An antibody Fv against UPF0237 protein BN140_2430

Picture an arginine standing on a beta strand, with a lysine two places before it and an acidic helix running alongside. That arginine marks our site on UPF0237 protein BN140_2430. Every structure and binding outcome here comes from a prediction model, and none has been measured in an assay.

Here is the target, which may be one domain of the protein: MSKTIITVVGKDAVGIIAKICTYLADNRVNVEDISQTIVQGYFNMMMIVDTSGSSKPYAGMVTELEDLGDEIGVKIRCQREDIFTKMHRI

And here is the starting Fv: VH: EVQLVESGGGLVQPGGSLRLSCAASGFTIYKQWMHWVRQAPGKGLEWVASIFPAIGLPSYADSVKGRFTISADTSKNTAYLQMNSLRAEDTAVYYCARESDSVDEDSDDVYRILYWGQGTLVTVSS VL: DIQMTQSPSSLSASVGDRVTITCRASQSDISYLAWYQQKPGKAPKLLIYSTSSLQSGVPSRFSGSRSGTDFTLTISSLQPEDFATYYCQQENFALLRLTFGQGTKVEIK

Antibody residues are labelled HC for heavy chain or LC for light chain, and numbered sequentially along each. Residues without a label belong to the target.

Our arginine is Arg77, and its neighbour is Lys75. The helix presents Glu66, Asp67 and Asp70, while Thr7, Val9 and Tyr42 offer packing surface on the strands. In each round, a script mutates the best design so far, which we call the template.

We begin with HC Phe52Tyr, in CDR-H2, and binding to the target probably improves. The phenylalanine rests against Lys75. Tyrosine keeps that contact, packs on Asp70 and donates a hydrogen bond to it, so the ring plausibly now serves both strand and helix. Elsewhere, HC Lys31 gains a salt bridge with Asp67, and HC Asp101 loses one with Arg77. This becomes the template.

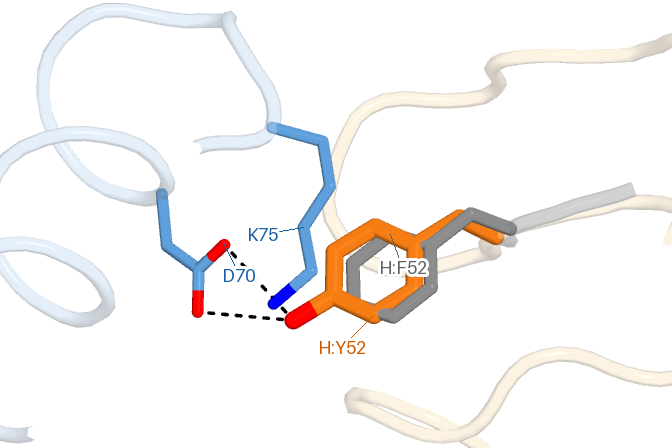
HC Phe52Tyr beside Asp70 and Lys75, with the old side chain gray, the new one orange and target residues blue. Dashes in these pictures mark polar contacts in a single prediction; the discussion ignores those that don't recur across predictions.

Next comes LC Asp29Ser/Phe93Thr, which our calculations indicate disfavors complex formation. LC position 29, in CDR-L1, has no lasting contact before or after. LC Phe93, in CDR-L3, spreads across Thr7, Val9, Lys75 and Arg77, whereas threonine reaches only Arg77. The lost coverage is the likelier cause, though the pair is tested together. We keep the template.

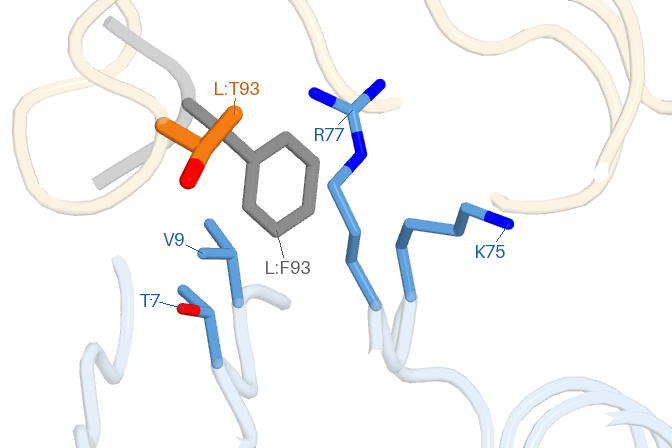
LC Phe93Thr with Thr7, Val9, Lys75 and Arg77.

With HC Tyr52Phe/LC Leu95Pro installed, the Fv is expected to be a far inferior binder. The model cannot place it with confidence, so there are no new contacts to read. The first mutation removes the hydroxyl that bonds to Asp70. The second replaces a leucine that only grazes Val39, but proline could constrain the CDR-L3 backbone. We cannot divide the blame, and neither is kept.

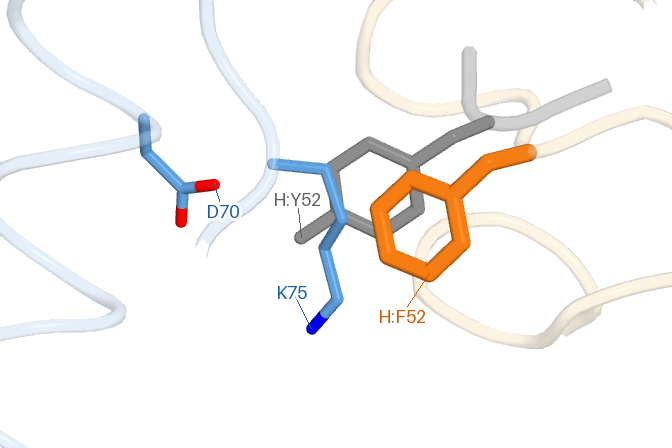
HC Tyr52Phe with Asp70 and Lys75.

Now take LC Phe93Ile alone. Put simply, it is predicted to make the Fv stick less tightly. Isoleucine holds Thr7 but lets go of Val9, Lys75 and Arg77, and HC Asp109 loses its hydrogen bond to Tyr58. Being hydrophobic is apparently not enough here, and a broad, flat ring seems better at spanning these strands. The phenylalanine stays.

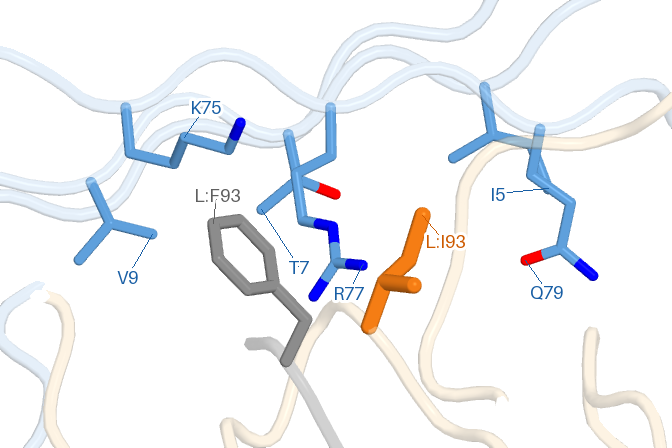
LC Phe93Ile among Thr7, Val9, Lys75 and Arg77.

Grafting HC Leu57Trp onto the template greatly loosens its predicted grip. This CDR-H2 leucine nestles against Val9 and Tyr42, and with tryptophan no reliable pose emerges. The indole may simply be too bulky for that spot, though we have no dependable structure to show it. We discard the mutation.

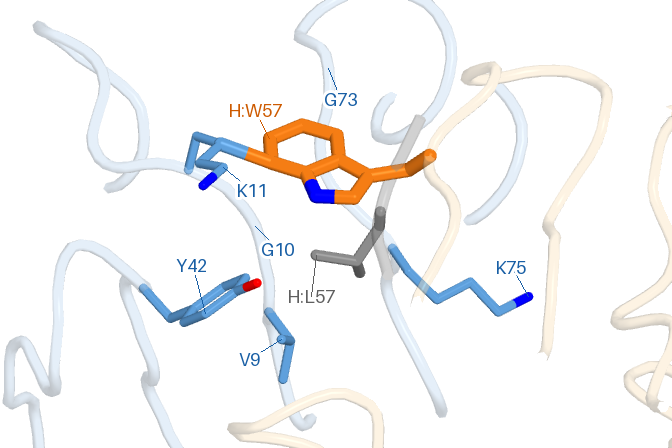
HC Leu57Trp near Val9, Tyr42 and Lys75.

Judged against the template, LC Glu91Arg/Phe93Ile confers much diminished binding in the calculation. Again the pose is uncertain. LC Glu91, in CDR-L3, forms a salt bridge with Arg77, and an arginine there would set positive charge against positive charge. Since the isoleucine alone costs less, the charge reversal probably adds harm of its own. The template stands.

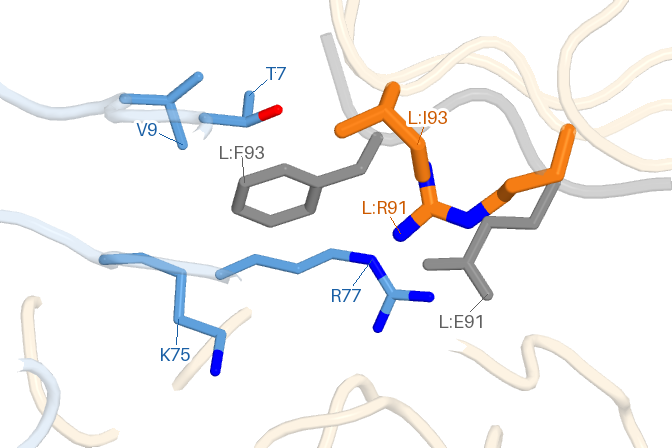
LC Glu91Arg/Phe93Ile with Thr7, Val9, Lys75 and Arg77.

For the HC Trp33Asp/Ser107Asp variant, binding probably improves by a wide margin. The tryptophan, in CDR-H1, only brushes Lys75 and Arg77, while aspartate forms salt bridges with both. HC position 107, in CDR-H3, has no steady partner in either form. Elsewhere, LC Ser31 picks up Phe84, and HC Val103 leaves Val62. The paired salt bridges are the natural explanation, but this round cannot separate the mutations. Both go into the template.

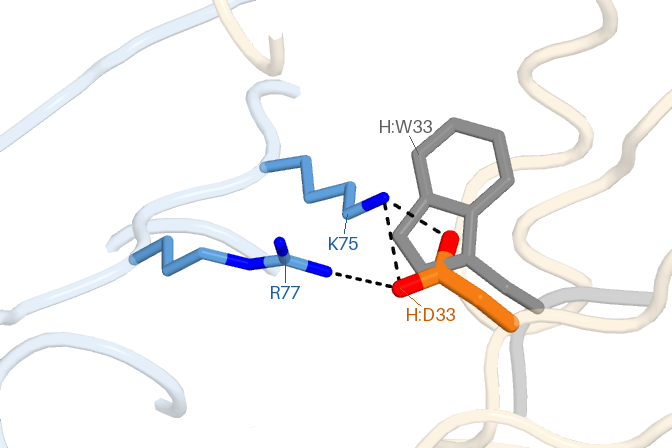
HC Trp33Asp facing Lys75 and Arg77.

We turn to HC Ile55Leu, in CDR-H2, which the calculations say disfavors complex formation. Isoleucine lies against Asp70, Gly73, Val74 and Lys75, where the helix turns into the strand. Leucine keeps all but Asp70, and both HC Leu57 and LC Phe93 slip off Val9. These side chains are isomers, so the position of the branch seems to matter to the fit. We retain isoleucine.

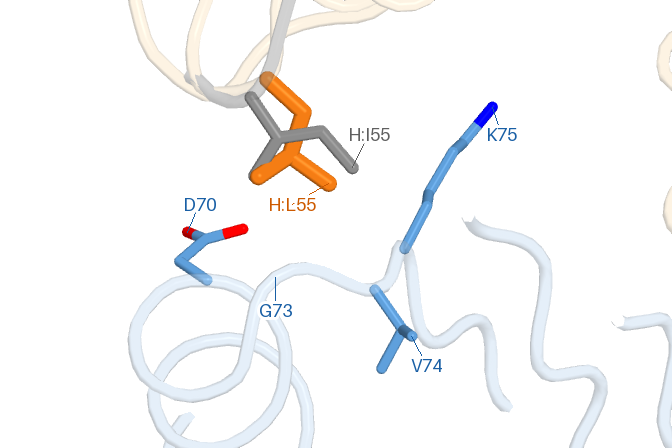
HC Ile55Leu against Asp70, Gly73, Val74 and Lys75.

With HC Tyr52Phe/Tyr111Asp in place, we expect a far poorer binder. Phenylalanine keeps Lys75 but gives up Asp70. HC Tyr111, in CDR-H3, hydrogen bonds to Glu66 and packs on Arg77, and aspartate does neither. The pose shifts, bringing HC Arg112 close to the like-charged Arg77. Either mutation could contribute, and we drop both.

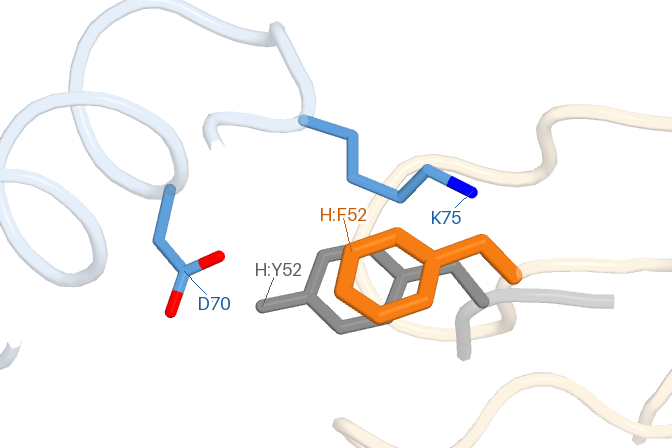
HC Tyr52Phe with Asp70 and Lys75.

Then we have HC Lys31Thr, in CDR-H1, which in the model makes the Fv stick much less tightly. Lysine forms salt bridges with Asp67 and Asp70 on the helix. Threonine is short and uncharged, and the Fv adopts a different pose in which it touches Tyr42 instead. That suggests the lysine helps set the orientation of the whole antibody. It stays.

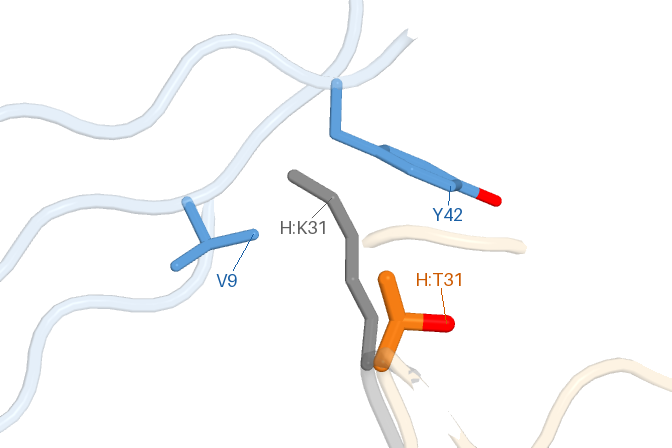
HC Lys31Thr with Val9 and Tyr42, the old binder laid onto the new pose.

Putting HC Asp33Leu onto the template loosens the computed grip. Both salt bridges from this position disappear, and leucine merely skims Arg77. HC Asp101 picks up Lys75, apparently without making up the loss. Here we see the aspartate's contribution in isolation, and since neither tryptophan nor leucine engages the basic pair well, charge looks like the reason. We keep aspartate.

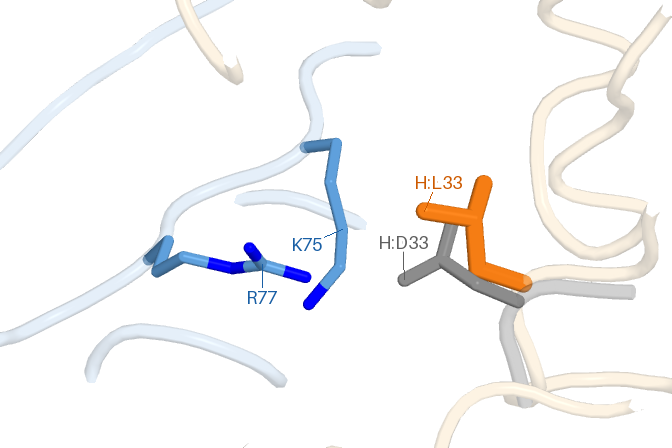
HC Asp33Leu with Lys75 and Arg77.

Against the template, HC Leu57Thr/LC Phe93Gly confers diminished predicted binding. Threonine holds Tyr42 but loses Val9 and Lys75. Glycine, with no side chain, hardly meets Thr7 and Gln79 and abandons the ring's other contacts. The pose shifts, and both HC Tyr52 and HC Tyr111 lose contacts with the helix. Thinner packing on the strands is the likely cause, though we cannot apportion it. Neither mutation is adopted.

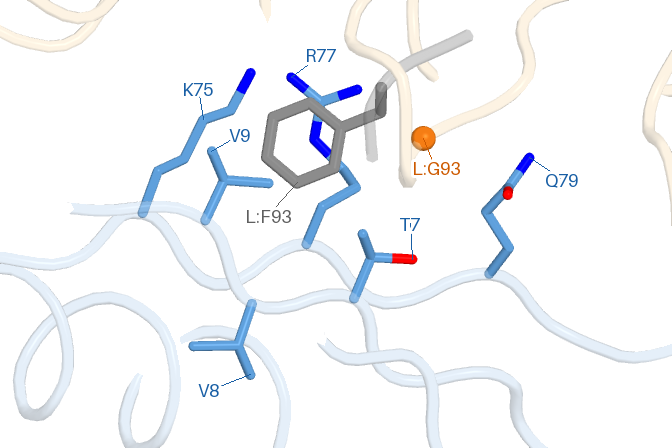
LC Phe93Gly with Thr7, Val9, Lys75, Arg77 and Gln79.

For LC Ile30Gly, in CDR-L1, binding probably persists about unchanged. Isoleucine has only a glancing contact with Met87, and glycine an equally faint one with Gln79. The neighbouring LC Ser31 loses Phe84 at no evident cost, so this edge of the interface seems to carry little. The template remains as it is.

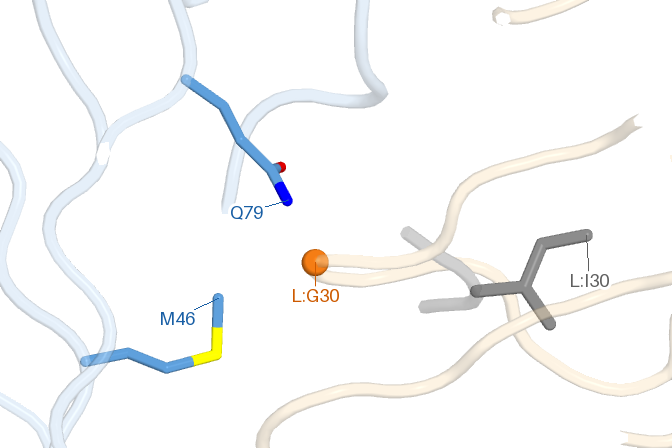
LC Ile30Gly near Met46 and Gln79, the old binder laid onto the new pose.

For HC Tyr111Met, our calculations indicate less favorable complex formation. Methionine finds no stable partner, so the hydrogen bond to Glu66 and the packing on Arg77 both go. The pose shifts, and HC Arg112 pairs with Glu66 instead. Like aspartate earlier, methionine lacks the ring and hydroxyl that seem to suit this spot. Tyrosine stays.

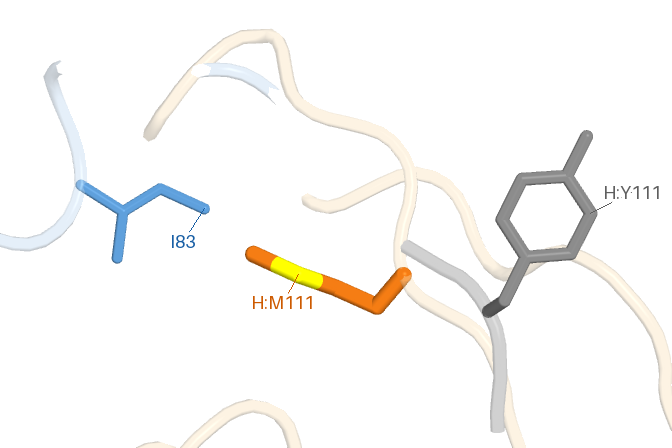
HC Tyr111Met with Ile83, the old binder laid onto the new pose.

With HC Asp101Tyr installed in CDR-H3, the Fv is predicted to be a superior binder. In this template the aspartate sits close to Glu66, acid against acid. Tyrosine removes that charge and packs on Val62. The pose shifts, settling HC Val103 onto Tyr58 and Ala59, and HC Asp107 onto Tyr58. HC Glu99 loses its salt bridge with Arg77 and HC Tyr111 its bond to Glu66, but relieved repulsion and new packing apparently outweigh those losses. This is our new template.

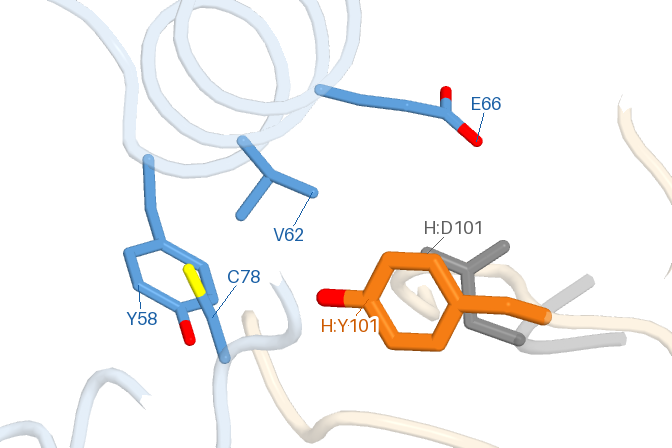
HC Asp101Tyr among Tyr58, Val62, Glu66 and Cys78.

Consider HC Tyr52Ile, which is expected to make the Fv stick far less tightly. Isoleucine still touches Lys75 but offers nothing to Asp70. Its neighbours suffer too, with HC Ile55 losing Asp70 and HC Leu57 losing Lys75. HC Glu99 and LC Glu91 regain salt bridges with Arg77, without rescuing the design. We leave the tyrosine in place.

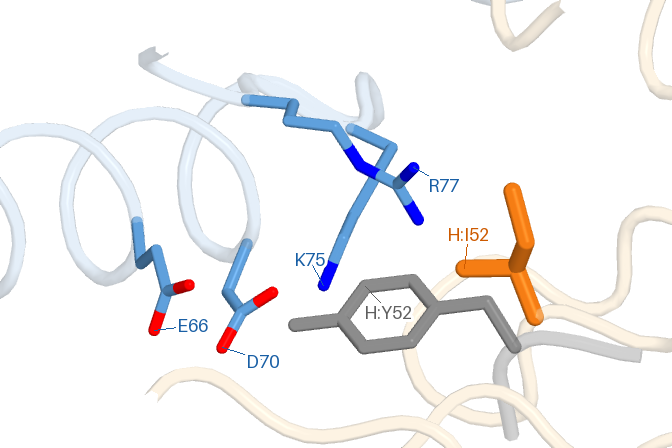
HC Tyr52Ile with Glu66, Asp70, Lys75 and Arg77.

Grafting HC Tyr52Phe alone onto the template loosens its modelled grip. The ring remains on Lys75, but the hydrogen bond and packing with Asp70 vanish, and HC Ile55 also loses Asp70. This isolates the hydroxyl. Because phenylalanine costs less than isoleucine, we can infer that ring and hydroxyl each contribute. The template is unchanged.

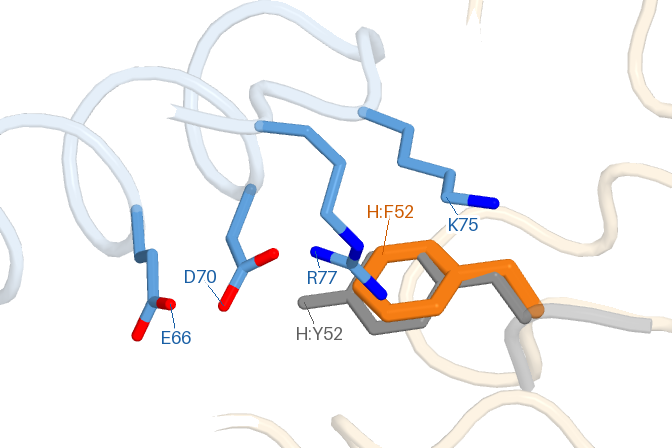
HC Tyr52Phe with Glu66, Asp70, Lys75 and Arg77.

The best design overall therefore carries HC Trp33Asp/Phe52Tyr/Asp101Tyr/Ser107Asp, with the light chain untouched. It is predicted to bind far better than the starting Fv, and the model is confident in its interface.

Here is its sequence: VH: EVQLVESGGGLVQPGGSLRLSCAASGFTIYKQDMHWVRQAPGKGLEWVASIYPAIGLPSYADSVKGRFTISADTSKNTAYLQMNSLRAEDTAVYYCARESYSVDEDDDDVYRILYWGQGTLVTVSS VL: DIQMTQSPSSLSASVGDRVTITCRASQSDISYLAWYQQKPGKAPKLLIYSTSSLQSGVPSRFSGSRSGTDFTLTISSLQPEDFATYYCQQENFALLRLTFGQGTKVEIK

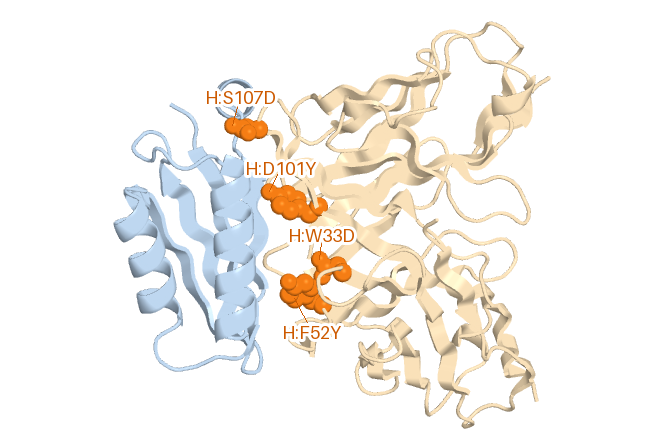
The whole final complex, with the target pale blue, the binder pale orange and side chains that differ from the start as orange spheres.

So what does this target want? The predictions favor charges matched to each part of the site: an aspartate at HC 33 for Lys75 and Arg77, and a lysine at HC 31 for Asp67 and Asp70. Between strand and helix, they favor tyrosine at HC 52, with its ring on Lys75 and its hydroxyl on Asp70, supported by isoleucine at HC 55.

They also favor well-fitted packing: leucine at HC 57 over Val9 and Tyr42, phenylalanine at LC 93 over Thr7 and Arg77, tyrosine at HC 111 against Arg77, and tyrosine at HC 101 against Val62. LC 30 appears to matter little.

The predictions argue against an acid at HC 101 beside Glu66, tryptophan at HC 57, and trading the aromatic rings at the interface positions just named for smaller side chains. Arginine at LC 91 and proline at LC 95 are also suspect, although each is tested only alongside another mutation.